# Editing a minibinder against a fungal core-binding domain

A phenylalanine at the end of a helix marks this site on the core-binding (CB) domain-containing protein from Agaricomycetes. Around it lie leucine-rich surfaces mixed with acidic and polar side chains.

Target sequence: MISSSVRSRQPAREPWSLERLLLGRALALDHALDSSTHASYSSALNSYLAFCQLHHFPLDPTPDTLSLYVVFQSHHIEPRSVDAYLSGICSELEAFYPAARANRRSPLVARTLKGCKR

Starting minibinder, 92 residues: MDEREELKQEGKLLVHLLRRLARKMESVGGGEEFADRIDAFGRRIERRFRAISESDDEDVIEEYQDLVREMYRHVRIAYFILRALKEERRER

Backbone model:
Amino acid sequence: MISSSVRSRQPAREPWSLERLLLGRALALDHALDSSTHASYSSALNSYLAFCQLHHFPLDPTPDTLSLYVVFQSHHIEPRSVDAYLSGICSELEAFYPAARANRRSPLVARTLKGCKR
Amino acid sequence: MDEREELKQEGKLLVHLLRRLARKMESVGGGEEFADRIDAFGRRIERRFRAISESDDEDVIEEYQDLVREMYRHVRIAYFILRALKEERRER
């Protein structure tokens, strides 16, 4: 057992739970498995999670939330890329939110995408 | 150990992690439905791993990689939901 110690001006190290360590390793290995040809789903999902956290929105990919995500993300990447990001995001979220695919195709989201592609 | 075996071992670890996350979700208000969906996902993944391992197809490495990537994404979504559920409880 490594006893806790205080380095000069830094706090002592604290132990992590096994779950936190396993989650951290899983996330690190996810990065190692990503290649330039397959990185898009991971980037898309990360951007949606960050968007929801930043704006305090629930993760549920409702037409309202997805359309707002389209507007926000279109200021950061090409609108064509946002379209592809939505497909990946909804594909992954469908396991938790069964309406994700239908919401992705909703008139509000489609019209918002069309407006941003201009 | 070759890449196939490494991916199989990572898949087993990720199924274990998903099950632990599901049990934590069951203990938090509003989490039972998400835990059920994680359990259903885990069962689907185990069937897909078994089908790939019994296949004579030479392209199995890419299939294992795709499964493992999908599992990582599910772990991240589950963790996000669990964190949000815990924060909601803490604000009571």
């Amino acid at each position: 057992m490594i006893s806790s110690s205080v380095r000069s001006r830094q706090p002592a190290r604290e132990p992590w739970s096994l779950e936190r360590l396993l989650l951290g390793r899983a996330l690190a290995l996810d990065h190692a498995l990503d290649s330039s040809t397959h990185a898009s789903y991971s980037s898309a999902l990360n951007s949606y999670l960050a968007f929801c956290q930043l704006h305090h929105f629930p993760l549920d990919p409702t037409p309202d939330t997805l359309s707002l995500y389209v507007v926000f993300q279109s200021h950061h990447i090409e609108p064509r890329s946002v379209d592809a990001y939505l497909s990946g995001i909804c594909s992954e979220l469908e396991a938790f939110y069964p309406a994700a695919r239908a919401n992705r195709r909703s008139p509000l989201v489609a019209r918002t995408l069309k407006g941003c592609k201009r | 150990m070759d890449e196939r075996e490494e991916l199989k071992q990572e898949g087993k670890l990720l199924v274990h992690l998903l099950r632990r996350l599901a049990r934590k979700m069951e203990s938090v208000g509003g989490g039972e439905e998400f835990a059920d969906r994680i359990d259903a996902f885990g069962r689907r993944i185990e069937r897909r791993f078994r089908a790939i391992s019994e296949s004579d197809d030479e392209d199995v490495i890419e299939e294992y990689q795709d499964l493992v990537r999908e599992m990582y994404r599910h772990v991240r979504i589950a963790y996000f939901i669990l964190r949000a559920l815990k924060e909601e409880r803490r604000e009571r």

All structures and effects described here are a model's predictions, which no experiment has checked. Each design made one edit to the binder and was compared with the current lead, initially the starting sequence.

## Arginine in place of Lys24

Arginine in place of Lys24, in the binder's first helix, left predicted binding essentially unchanged. Both side chains formed a salt bridge with the target's Glu19, and arginine also lay against that residue. The edit was not kept.

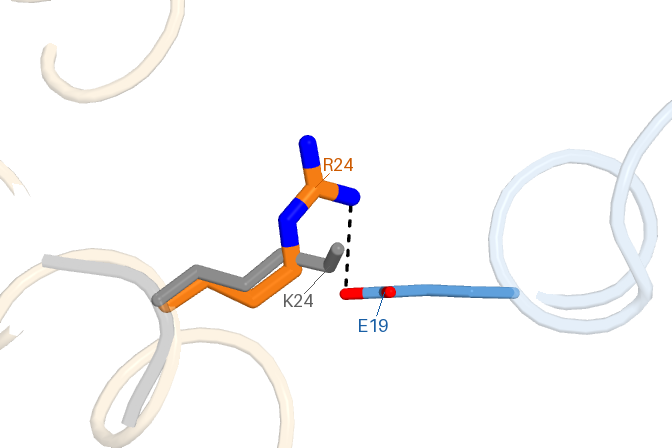
Arginine in place of Lys24 beside Glu19, with the old side chain gray, the new one orange and the target's residues blue. Throughout, dashed lines are the polar contacts of just the one model drawn; the discussion ignores those that don't recur across predictions.

## Leucine in place of Ala78

Leucine in place of Ala78, in the third helix, was predicted to weaken binding and was dropped. Alanine had sat against the target's Phe96, whereas the leucine design could not be placed reliably. There may have been room for only a small side chain beside that ring.

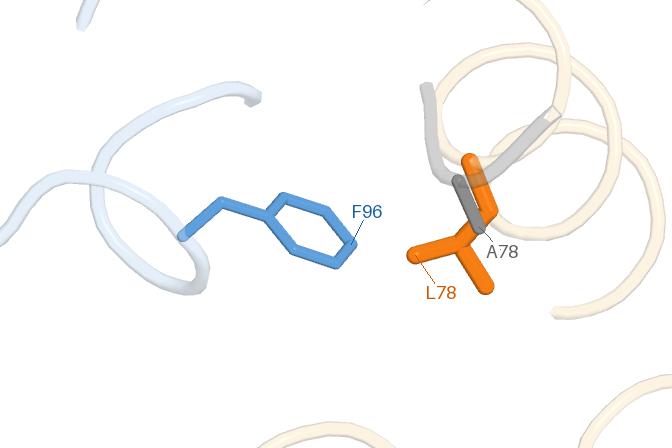
Leucine in place of Ala78, with the target's Phe96.

## Histidine in place of Tyr72

Histidine in place of Tyr72, also in the third helix, made little predicted difference and was not kept. Tyrosine had covered the target's Ala26, Leu29, Asp30 and Leu33. The smaller ring lost Leu33 but held the rest and hydrogen-bonded to the Ala26 backbone, perhaps an even trade.

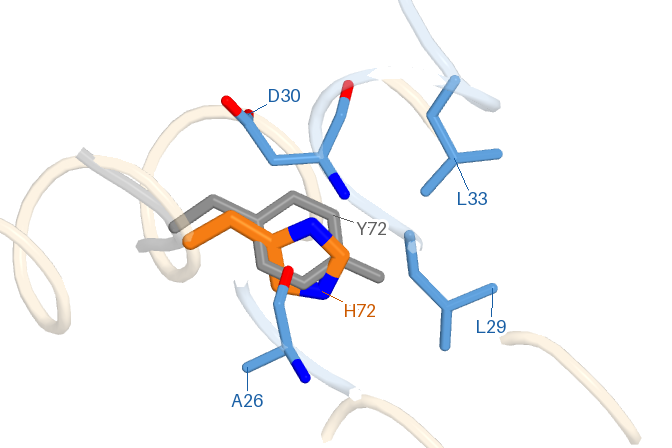
Histidine in place of Tyr72, with the target's Ala26, Leu29, Asp30 and Leu33.

## Glutamate in place of Lys24

With glutamate in place of Lys24, predicted binding stayed about level, and the current lead stood. An acid could not replace lysine's salt bridge to the target's Glu19, which suggested that the bridge mattered little. However, this design had no dependable pose, so that reading remained tentative.

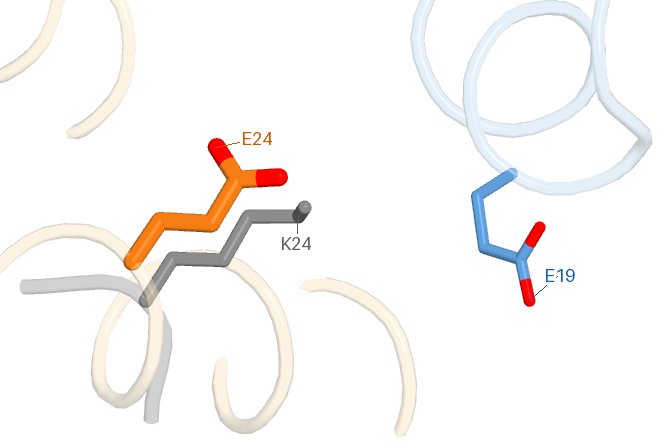
Glutamate in place of Lys24, with the target's Glu19.

## Phenylalanine in place of Leu17

Phenylalanine in place of Leu17, in the first helix, was predicted to be roughly neutral and was set aside. The ring preserved leucine's hydrophobic contacts with the target's Leu22 and Leu23 and also reached Glu19.

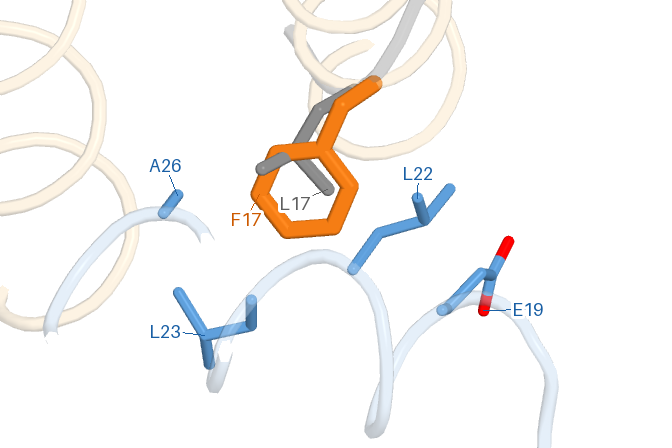
Phenylalanine in place of Leu17, with the target's Glu19, Leu22, Leu23 and Ala26.

## Arginine in place of Leu21

Arginine in place of Leu21, one turn along, was predicted to weaken binding and was discarded. Leucine had only grazed the target's Glu19. Arginine might have paired with that acid, but no reliable pose emerged, and the contacts did not explain the loss.

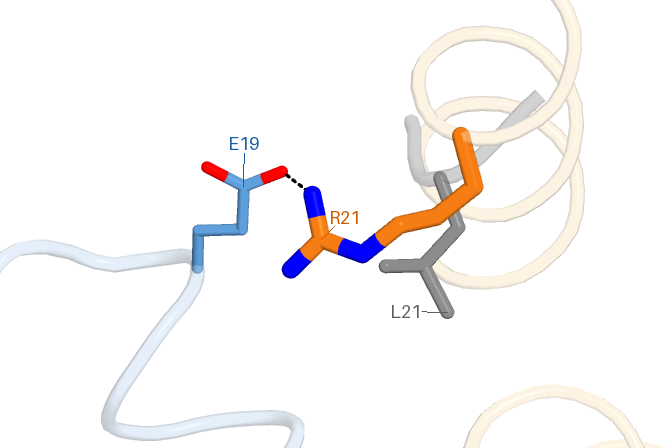
Arginine in place of Leu21, with the target's Glu19.

## Phenylalanine in place of Ala84

Phenylalanine in place of Ala84, late in the third helix, was predicted to strengthen binding, and this design became the current lead. Alanine had made no consistent contact, while the ring reached the target's Asn46, Leu49 and Ala50, probably burying more nonpolar surface.

The binder also shifted. Its Glu33 gained a hydrogen bond to the target's Tyr97, its Phe34 met the target's Leu59, and its Arg73 lost a salt bridge to the target's Glu92.

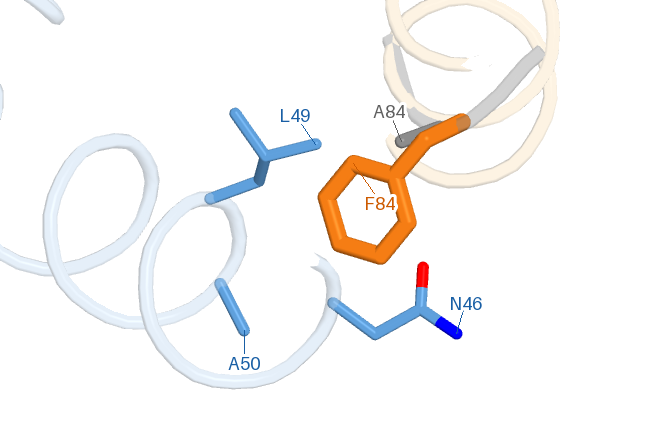
Phenylalanine in place of Ala84, with the target's Asn46, Leu49 and Ala50 and the old binder laid onto the new pose.

## Glutamine in place of Glu88

Glutamine in place of Glu88, a turn further on, had little effect on predicted binding and was not adopted. Glutamate had brushed the target's Gln53, whereas the amide hydrogen-bonded to the backbone of its Phe57. Losses elsewhere, including the bond from the binder's Glu33 to the target's Tyr97, may have offset this.

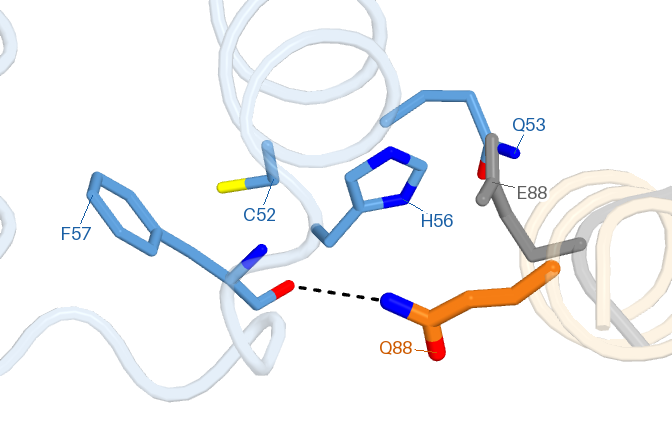
Glutamine in place of Glu88, with the target's Cys52, Gln53, His56 and Phe57 and the old binder laid onto the new pose.

## Glycine in place of Leu17

Glycine in place of Leu17 was predicted to weaken binding sharply and was dropped. Leucine had rested on the target's Leu22, and without it the complex had no trustworthy pose. Glycine offers no side chain for packing and tends to destabilize helices, and either could have contributed.

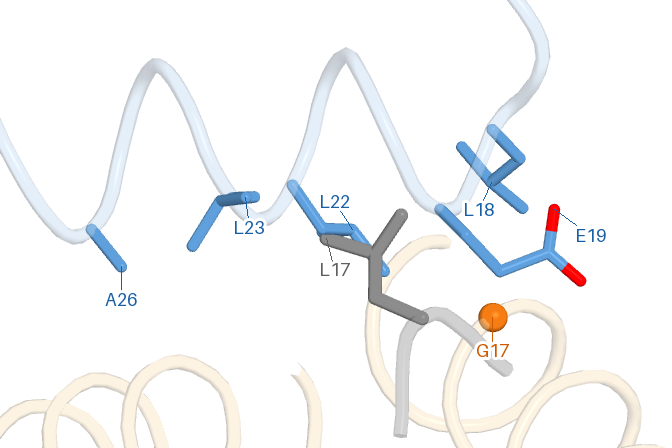
Glycine in place of Leu17, with the target's Leu18, Glu19, Leu22, Leu23 and Ala26.

## Leucine in place of Arg73

Leucine in place of Arg73, in the third helix, was predicted to weaken binding greatly, so arginine stayed. It had hydrogen-bonded to the backbone of the target's Ser91 and, through its own backbone, to Asp30. The leucine design could not be positioned with confidence, plausibly because this polar spot needed a long hydrogen-bond donor.

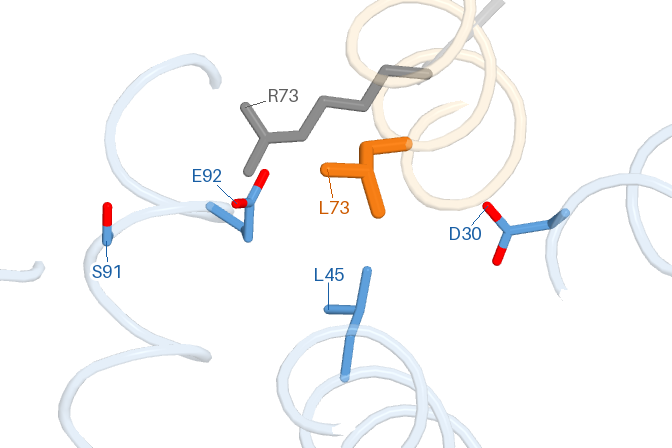
Leucine in place of Arg73, with the target's Asp30, Leu45, Ser91 and Glu92.

## Tyrosine in place of Leu17

Tyrosine in place of Leu17 was predicted to weaken binding severely and was discarded. No reliable arrangement replaced leucine's contact with the target's Leu22. Since phenylalanine had been tolerated, the hydroxyl may have suited this hydrophobic patch poorly. That earlier design preceded the shift in pose, though, so bulk could also have mattered.

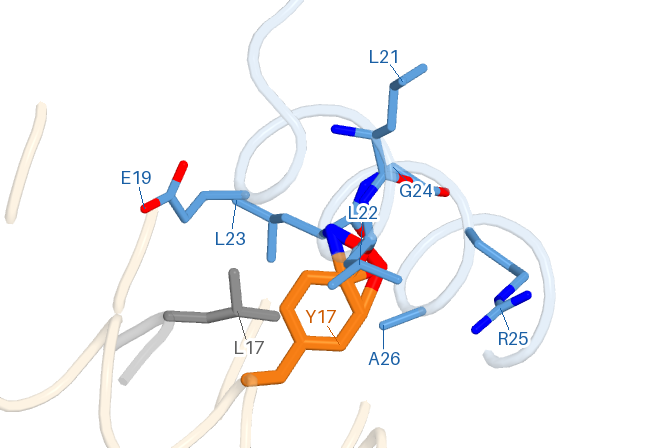
Tyrosine in place of Leu17, with the target's Glu19 and Leu21 through Ala26.

## Glutamate in place of Arg76

Glutamate in place of Arg76, midway along the third helix, was predicted to weaken binding by a wide margin and was dropped. Arginine had formed salt bridges with the target's Asp30 and Glu92 while lying against Leu27 and His38. The variant had no dependable pose, probably because a negative charge between those acids turned attraction into repulsion.

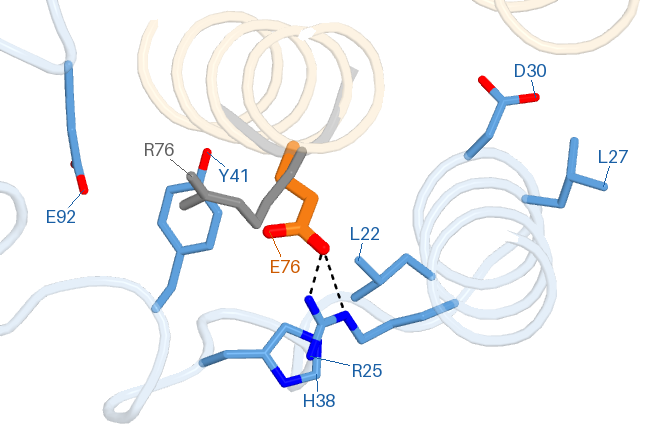
Glutamate in place of Arg76, with the target's Leu22, Arg25, Leu27, Asp30, His38, Tyr41 and Glu92.

## Tryptophan in place of Tyr79

Predicted binding hardly moved with tryptophan in place of Tyr79, and the edit was not kept. Both rings lay on the target's Leu23 and Leu27, so the extra bulk found no new partner, while some contacts from the binder's second helix lapsed.

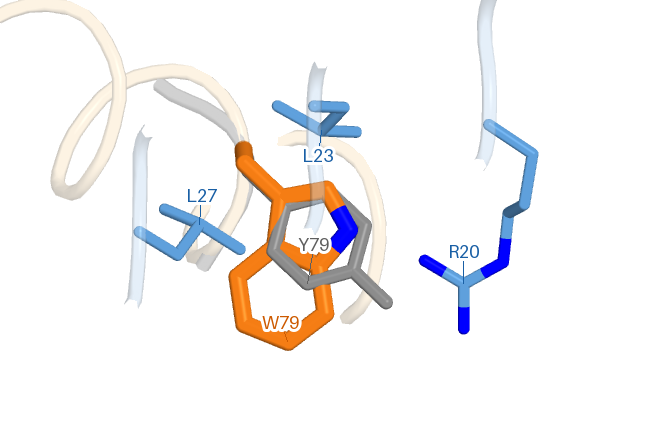
Tryptophan in place of Tyr79, with the target's Arg20, Leu23 and Leu27.

## Lysine in place of Tyr72

Lysine in place of Tyr72 was predicted to weaken binding and was left behind. Tyrosine had covered the target's Ala26, Leu29 and Asp30, but lysine only skimmed Leu29 and formed no salt bridge with Asp30. Given the earlier tolerance of histidine, this surface seemed to prefer a flat ring.

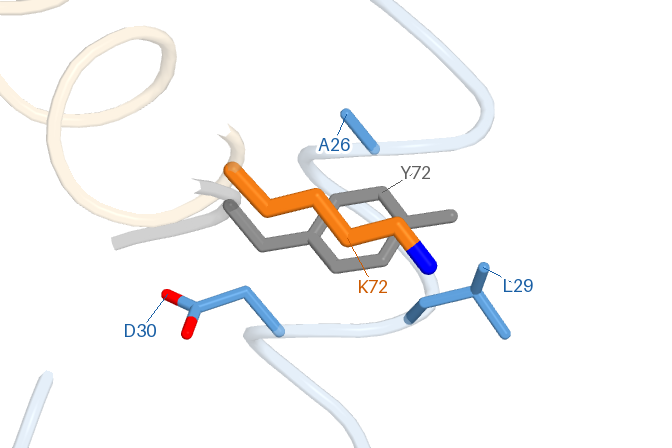
Lysine in place of Tyr72, with the target's Ala26, Leu29 and Asp30.

## Threonine in place of Leu85

Threonine in place of Leu85, late in the third helix, left predicted binding much as it was and was not adopted. Leucine had scarcely reached the target's Gln53, and threonine made no lasting contact, as would suit a peripheral position.

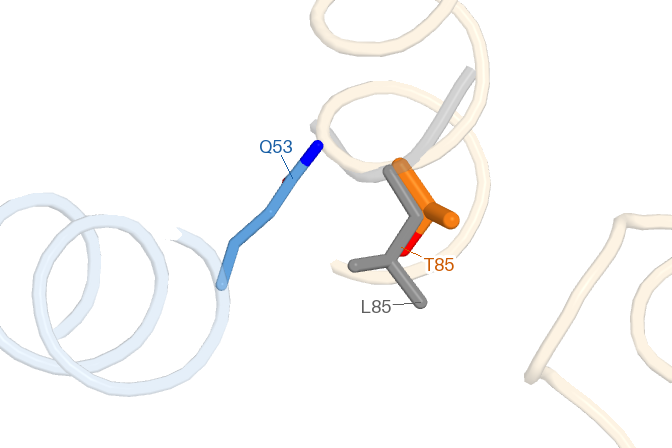
Threonine in place of Leu85, with the target's Gln53.

## Alanine in place of Arg37

Alanine in place of Arg37, in the second helix, was predicted to strengthen binding and was carried forward alongside Phe84. Arginine had made a salt bridge with the target's Asp60, hydrogen-bonded to the Phe96 backbone and lain against Phe96 and Tyr97. Alanine retained only the packing against Phe96.

These local losses did not explain the gain. The smaller side chain may have let the binder settle better, since its Arg73 regained the salt bridge to the target's Glu92 and its Leu21 reached the target's Leu23.

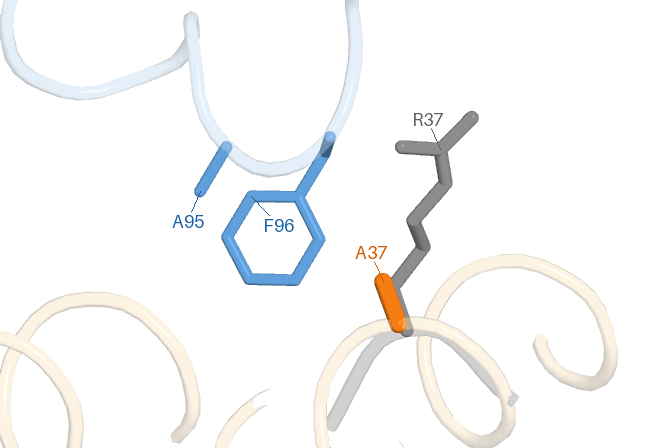
Alanine in place of Arg37, with the target's Ala95 and Phe96 and the old binder laid onto the new pose.

## Glutamine in place of Phe80

Glutamine in place of Phe80, in the third helix, was predicted to strengthen binding and joined the current lead. The ring had lain against the target's Leu45 and Asn46. The amide instead hydrogen-bonded to Asn46 and to both the side chain and backbone of Ser42, probably satisfying polar groups that a ring could only cover. Elsewhere, the binder's Glu33 recovered its bond to the target's Tyr97, though it now sat near the like-charged Asp60.

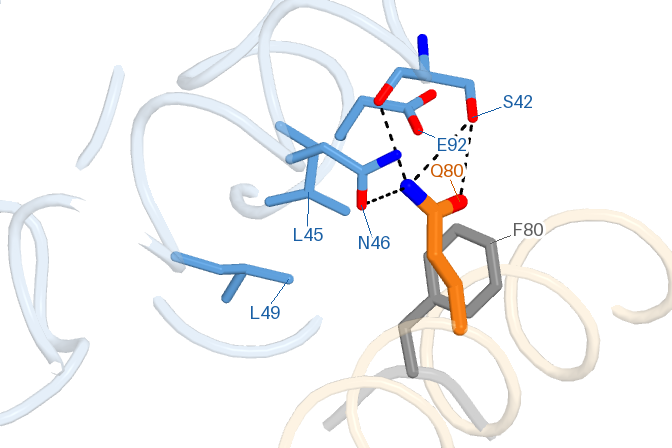
Glutamine in place of Phe80, with the target's Ser42, Leu45, Asn46, Leu49 and Glu92.

## The resulting binder

The best design combined Phe84, Ala37 and Gln80. It was predicted to bind far more strongly than the starting minibinder, with a confidently modelled interface.

Final sequence: MDEREELKQEGKLLVHLLRRLARKMESVGGGEEFADAIDAFGRRIERRFRAISESDDEDVIEEYQDLVREMYRHVRIAYQILRFLKEERRER

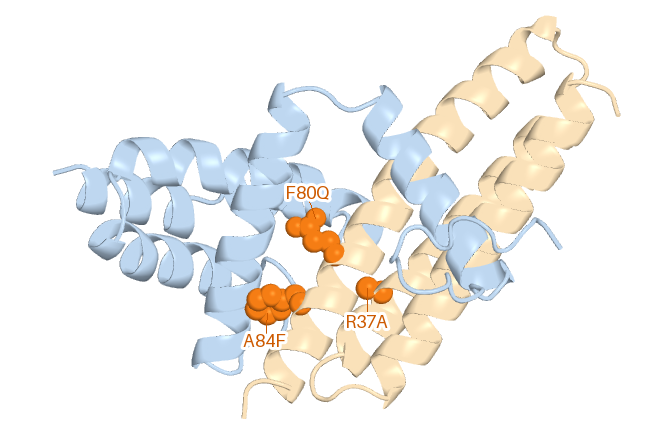
The whole final complex, with the target pale blue, the binder pale orange and the side chains that differ from the start as orange spheres.

## What this target wants

The predictions favored a third helix that matched the target's changing chemistry along its length. This meant a ring at binder position 72 over the target's Ala26 and Leu29, then arginines at 73 and 76 facing Asp30 and Glu92. Further along, they favored an amide at 80 for the target's Ser42 and Asn46, and phenylalanine at 84 over Leu49 and Ala50.

Beside the target's Phe96, the predictions favored alanine at binder positions 37 and 78. The binder's Phe34, Ile38, Phe41 and Ile77 also surrounded that ring, although none was varied. Leucine at binder position 17 suited the target's Leu22 and Leu23.

The edits to avoid, on these predictions, were glycine or tyrosine at 17, leucine at 73 and glutamate at 76, followed by arginine at 21, lysine at 72 and leucine at 78. The edits tried at 24, 79, 85 and 88 made little predicted difference.